# Shaping a minibinder for a Brevundimonas TIGR03067 protein

The target, a TIGR03067 domain-containing protein from Brevundimonas, or possibly one domain of it: MFASIIASVALALATPPNFQDASRDISAKHEQAPLAGRWTGVMGLGDTEHPINLWFDPDERAGRFQIIGLTSDRNPIQSVTRRGDIVTFTLPSNPVHEFRGTINGARLTGTVRIGGSSNRFSVQRVR

The starting 64-residue minibinder: MKLELLLDVPVSLEINGKEINNPPQRDKDGNLYLSYMEKDPDSPGKFKIVQVKIPKEKYPEELR

This is the structural model for those sequences.
Amino acid sequence: MFASIIASVALALATPPNFQDASRDISAKHEQAPLAGRWTGVMGLGDTEHPINLWFDPDERAGRFQIIGLTSDRNPIQSVTRRGDIVTFTLPSNPVHEFRGTINGARLTGTVRIGGSSNRFSVQRVR
Amino acid sequence: MKLELLLDVPVSLEINGKEINNPPQRDKDGNLYLSYMEKDPDSPGKFKIVQVKIPKEKYPEELR
């Protein structure tokens, strides 16, 4: 019966890697400013500036977008890729809207490429 | 051409049997345009952005 206590000690040894992984996941997200959540700001489109809303899922691999004056509903983001503070995400449009930005705390700013044209975008975290 | 997005005065147009309700965009001459995403028939799973001029009879009273 009390051999189970020794097995519990072995689980505790496996737990430090799990706790360390969870702690590193938390620390990695805090070392990198979190992307998940809602962001609001503007993007350029030709000579027009549109308010935009972005929602990134907790796993930071998917999300939704809304471009005020272009979309009536929230639409799924086609892809999200992050390397450090560089975030790339695309909208399922033709031509594709390709966003490449730098996240810095509560700000995510950069460029949106549409066809051969490049415009700027800037969003801030809502919460 | 710079367009001003008028967030507080949405306009509805029926386009291809669907009602589109979005804030219009206004140019420097006061013309209004409605933009929207529609399915791109040449690219399954993707959308294209379309902009149409709003007929003057559809202008919101606030913008007459």

The target site includes strand residues H50, P51 and F65 and loops around D47, I68–T71 and P92–N94. Binder L5 and L7 rest on target H50 and P51, while binder M37 and I49 meet the target's L70 region. At the target's P92 loop, binder K46 packs, F47 makes backbone hydrogen bonds, and D40 and S43 hydrogen-bond to N94.

All structures and binding effects here come from computation, with no measurement behind them. Each mutant alters the binder and is compared with the current lead, initially the starting design.

## Contacts across the site

K2L+S35D+S43K is predicted to impair binding and is dropped. Before the changes, binder K2 grazes target D47, strand residue S35 grazes target G69 and L70, and S43 hydrogen-bonds to target N94. The mutant has no reliable pose, so the cause stays open.

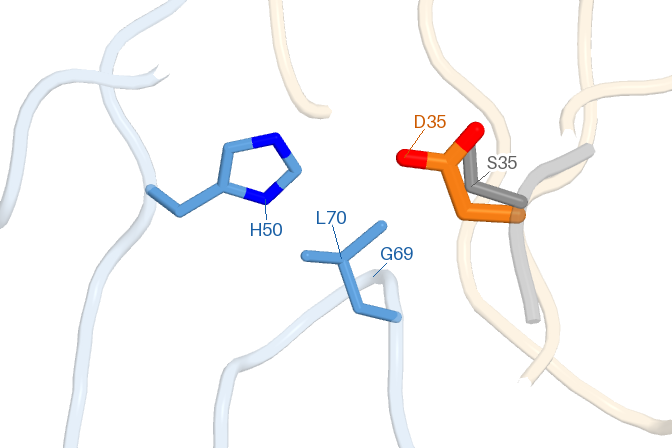
S35D, laid onto the earlier pose near target H50, G69 and L70, with the old side chain gray, the new one orange and target residues blue. Dashes in these pictures mark polar contacts in a single prediction; some don't hold up in repeat predictions, and the text doesn't count them.

L7I+Y36F ranks about level, and the lead stays. Binder I7 packs on target P51 as leucine did, and F36 remains marginal, brushing target L70. Both conservative swaps leave the contacts much as they were.

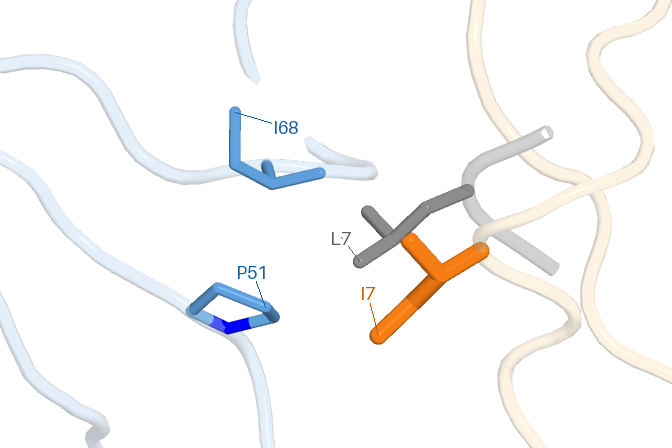
L7I beside target P51 and I68.

S35R+K46M is predicted to boost binding greatly and becomes the current lead. Binder R35 packs on target L70, which serine hardly reached. Loop residue M46 keeps lysine's contacts with target P92 and S93, and its uncharged chain may suit proline better. Binder P23 and F47 also gain contacts with target I68 and N75, respectively. Neither change can be credited alone.

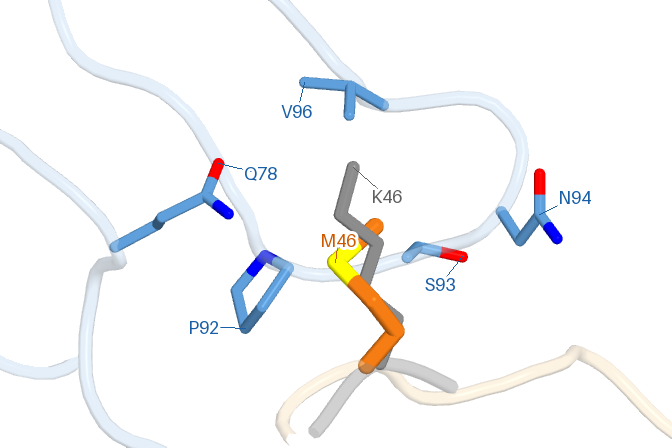
K46M beside target Q78, P92, S93 and N94.

P23R+S43V+F47Y ranks far lower, without a dependable pose. In the lead, binder P23 rests on target I68, S43 has no stable contact, and F47 touches target N75 while pairing with the backbone of P92 and N94. Losing the rigid proline or adding a hydroxyl to the ring could each be costly.

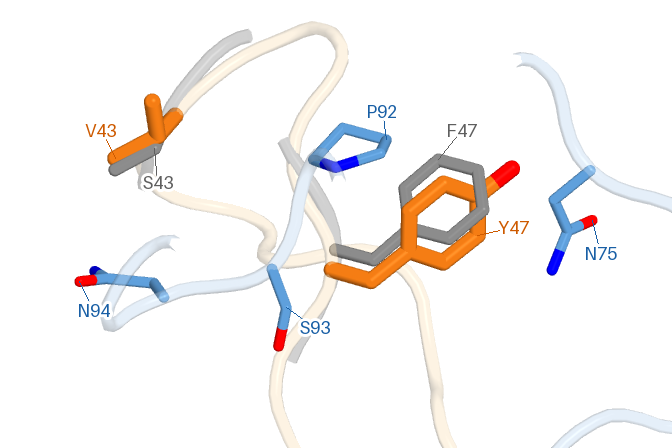
F47Y and S43V with target N75 and P92–N94.

L3I+Q25W+D40E is predicted to destabilize the complex severely. Binder L3 had hydrogen-bonded through the backbone to target T48, Q25 had bonded to the target G69 backbone, and D40 had brushed target N94. Tryptophan may be too bulky here, but no trustworthy pose is available to check.

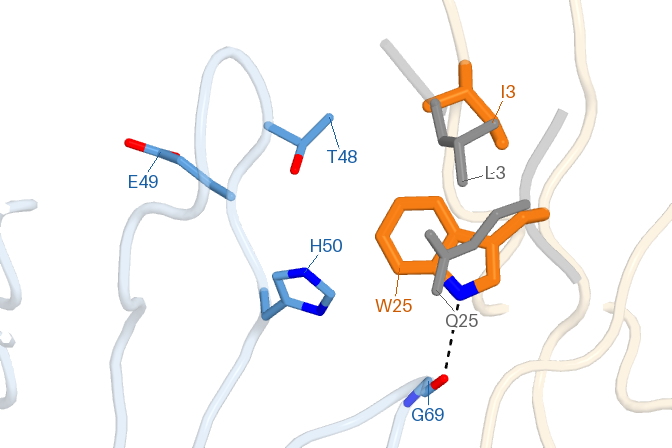
Q25W and L3I with target T48–H50 and G69.

## The target's G69 loop and H50 strand

K2S+N22H+Q25L is predicted to improve binding and takes over as lead. Binder strand residue 22 trades a hydrogen bond to the target L70 backbone for one to S72, and packs along G69–T71. Binder L25 gives up glutamine's bond to target G69 and packs on T48, whose methyl group suits a nonpolar partner. Binder S2 loosens its contact with target D47, P23 shifts from target I68 to G69, and R35 gains a hydrogen bond to target H50.

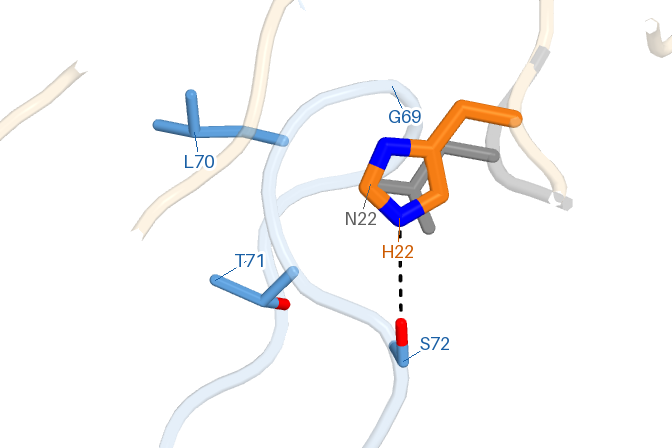
N22H against target G69–S72.

For H22N+P23L, the predicted effect is strongly negative. Binder N22 retains only the packing on target G69, L23 merely skims target I68 and G69, and L7 loses target P51. Proline may hold this binder loop in shape, though the changes are not separated.

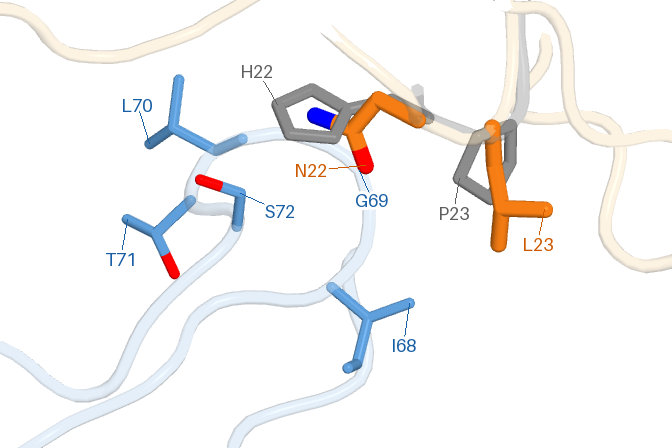
H22N and P23L along target I68–S72.

H22T+Y36I also ranks far lower. Binder T22 only grazes target G69 and L70, perhaps being too short to cover the loop as histidine does. Binder I36 stays peripheral to target L70, but neighboring R35 loses its bond to target H50.

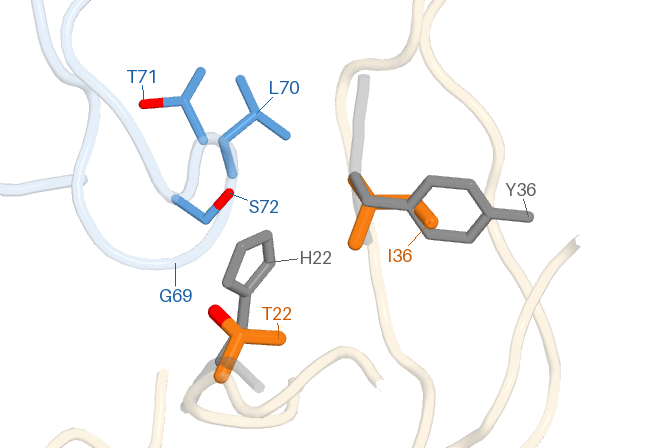
H22T and Y36I near target G69–S72.

M1S+L7Y+R35K is predicted to diminish binding sharply, and its placement is uncertain. In the lead, binder M1 brushes target D47, L7 packs on target P51, and R35 links target H50 and L70. Lysine keeps the charge but lacks arginine's broad hydrogen-bonding head, one possible reason for the loss.

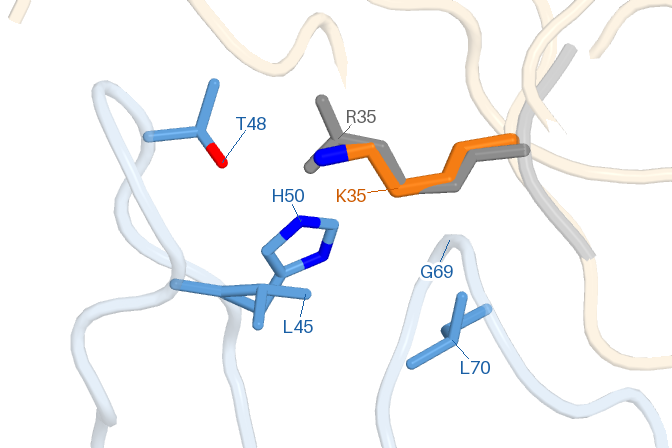
R35K among target L45, T48, H50, G69 and L70.

H22T+P23H+L25S is predicted to impair binding heavily. Binder T22 bonds to the target G69 backbone but lacks histidine's packing, and H23 scarcely touches the loop. Binder S25 abandons target T48, while R35 slips off target L70. One new hydrogen bond apparently cannot replace so much packing.

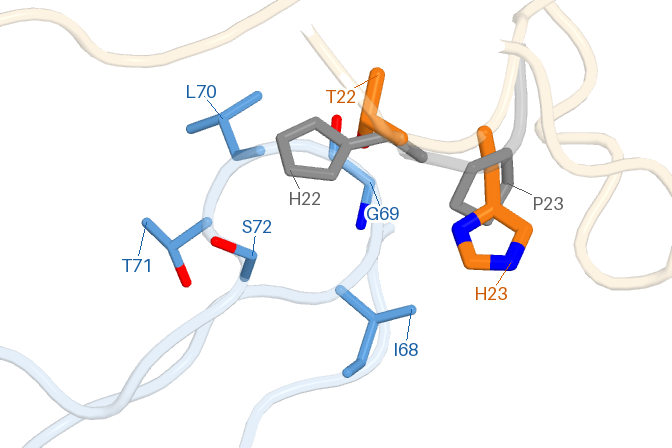
H22T and P23H along target I68–S72.

## The target's P92 loop and the opposite flank

L3A+G45S+F47N ranks far lower and finds no convincing pose. Binder L3 had only grazed target D47 and T48, and G45 target P92, whereas strand residue F47 had packed on P92. Replacing that ring with a small polar amide is a plausible cause.

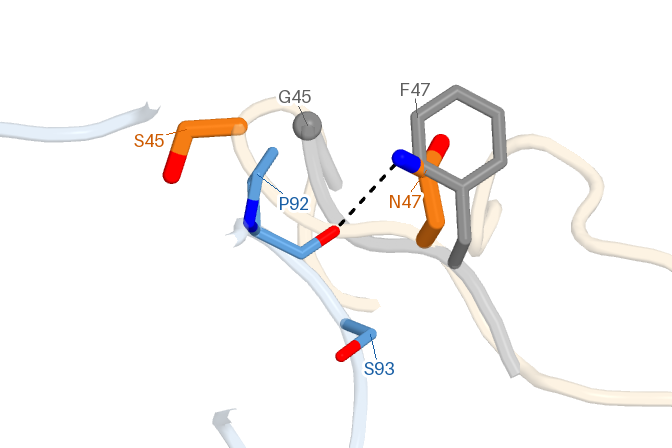
F47N and G45S beside target P92 and S93.

R35Q+S43N+F47Y has a negative predicted effect. Binder Y47 preserves the packing on target P92 and the backbone bonds, and N43 stays marginal at target N94. Binder Q35 still packs on target L70 but loses the bond to H50, and P23 leaves target G69. These contacts point more toward the missing arginine than the added hydroxyl.

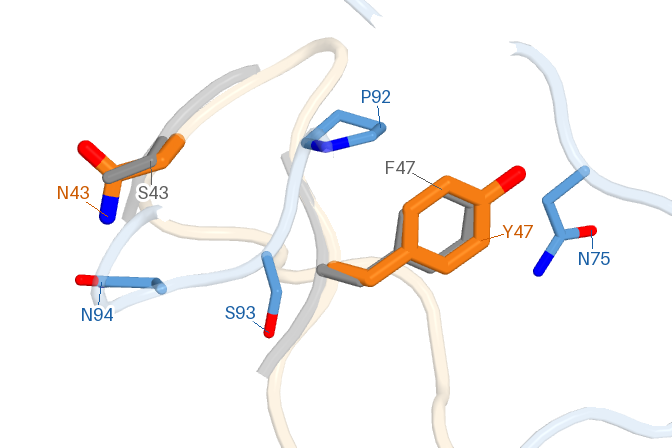
F47Y and S43N with target N75 and P92–N94.

L3Q+L25E is predicted to destabilize the complex greatly. Binder Q3 brushes target D47 and T48, as leucine did. Binder E25 only skims target T48, H50 and G69, and R35 loses its bond to target H50. A carboxylate seems a poor substitute for leucine's packing, especially with acidic target D47 nearby.

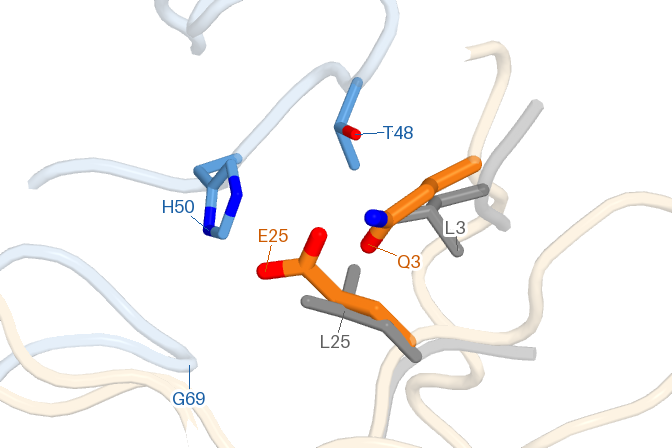
L25E and L3Q near target T48, H50 and G69.

P23E+F47T+K48P ranks far lower, with no credible pose. It removes the binder proline on target G69 and the ring on target P92, and replaces a lysine that grazed target S93 and N94. Proline lacks a backbone NH, so at binder position 48 it may distort the strand that pairs with the target.

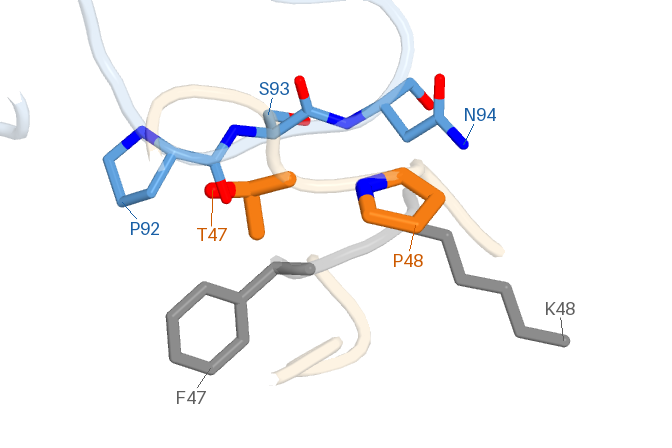
F47T and K48P, laid onto the earlier pose beside target P92–N94.

H22N+D40L+G45I is predicted to stabilize the complex and becomes the current lead. Binder N22 gives up target T71 and S72 but hydrogen-bonds to the backbone of G69 and L70 while packing on both, so asparagine's fit evidently depends on context. Binder L40 forfeits aspartate's bond to target N94. Loop residue I45 puts a nonpolar side chain against target P76 and P92, where glycine had none. Binder M37 loses target L70, while F47 gains target F65, L91 and S93. Fuller hydrophobic packing may explain the gain, though no change is isolated.

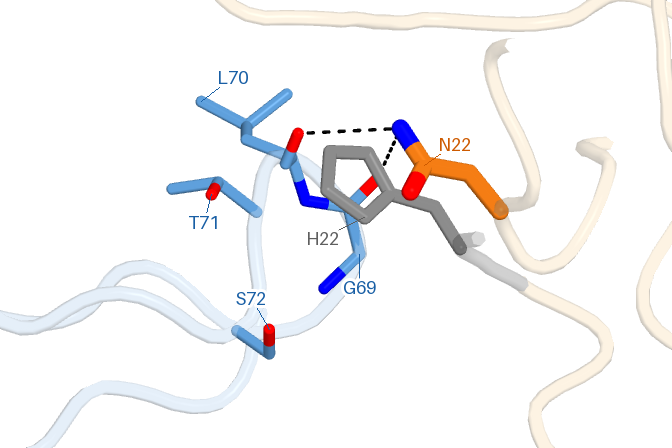
H22N against target G69–S72.

E4D+F47L is predicted to diminish binding drastically. Binder position 4 has no lasting contact before or after. Binder L47 keeps the backbone bonds but loses the packing on target F65 and L91–S93, suggesting that leucine cannot fill the ring's space. Binder M37 regains target L70, but N22 loses its bonds to the target backbone, as does R35 at target L45.

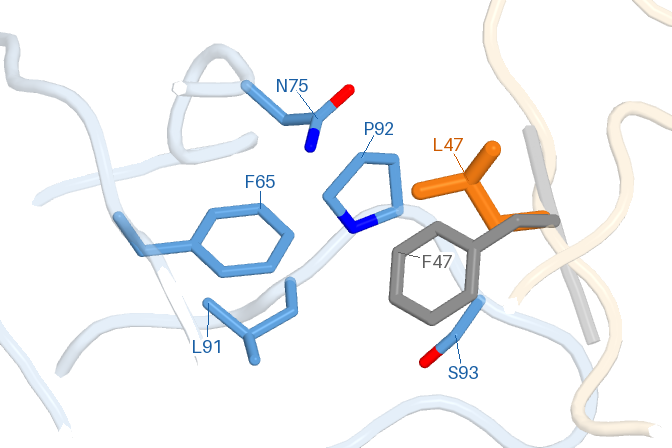
F47L among target F65, N75 and L91–S93.

## The binder's position 35 strand and contact loops

R35H+Y36F ranks far lower and cannot be placed reliably. In the lead, binder R35 forms a salt bridge with target D47, hydrogen-bonds to H50 and the L45 backbone, and packs on L70. Shorter, mostly neutral histidine is unlikely to do all this. Y36F, at the fringe of target L70, appeared in an earlier neutral mutant, which makes R35H the likelier cause.

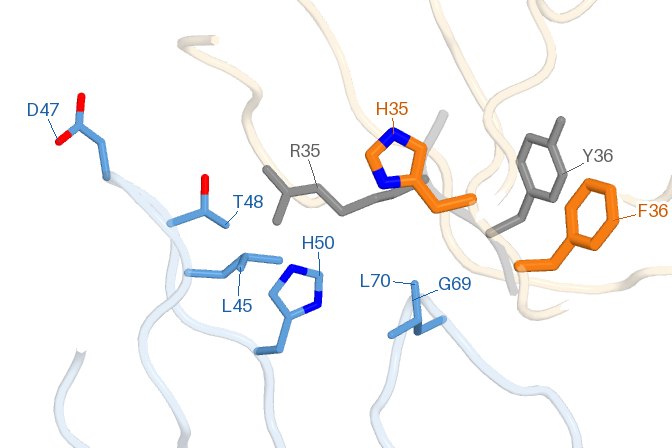
R35H and Y36F near target L45, D47, H50 and L70.

L7W+M46Y is predicted to impair binding, so the lead stands. Binder W7 packs on target P51, I68 and G69, where leucine made only glancing contact. Binder Y46 keeps target P92 and trades S93 for a hydrogen bond to Q78. These contacts do not account for the decline.

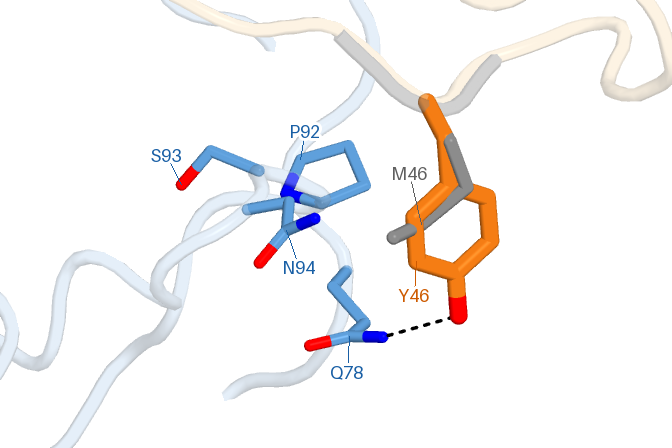
M46Y beside target Q78 and P92–N94.

## What the target wants

The best design carries K2S+Q25L+S35R+D40L+G45I+K46M, with position 22 back at asparagine. It ranks far higher than the start, and its predicted interface is confident.

Its sequence: MSLELLLDVPVSLEINGKEINNPPLRDKDGNLYLRYMEKLPDSPIMFKIVQVKIPKEKYPEELR

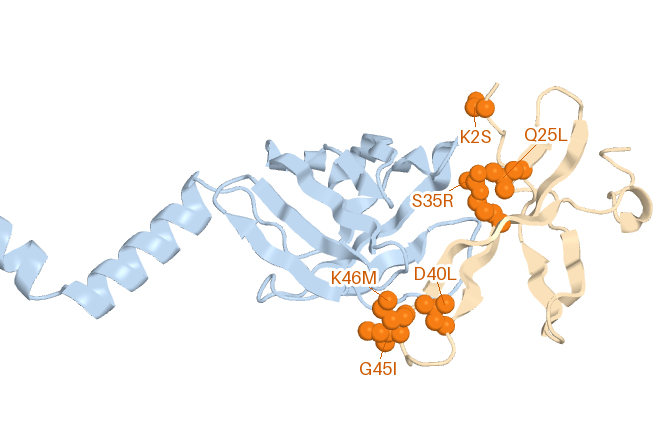
The final complex, with the target pale blue, the binder pale orange and side chains that differ from the start as orange spheres.

The predictions favor arginine at binder position 35, long enough to pack on target L70 and able to engage target D47, H50 and the L45 backbone. They also favor phenylalanine at binder position 47, its ring against target F65 and L91–S93 and its backbone paired with P92 and N94.

Nonpolar binder side chains surround these anchors: I45 and M46 on target P92, M37 on target F65, I49 on target L45 and L70, L5 on target H50, and L25 on target T48. The target's G69 loop is best matched by binder P23 with a hydrogen-bonding neighbor at 22, asparagine or histidine depending on context.

The predictions argue against replacing binder R35, F47 or P23, placing threonine at 22 or serine or glutamate at 25, and enlarging 7 and 46 together. Because the changes come in groups, these preferences are inferences about individual positions.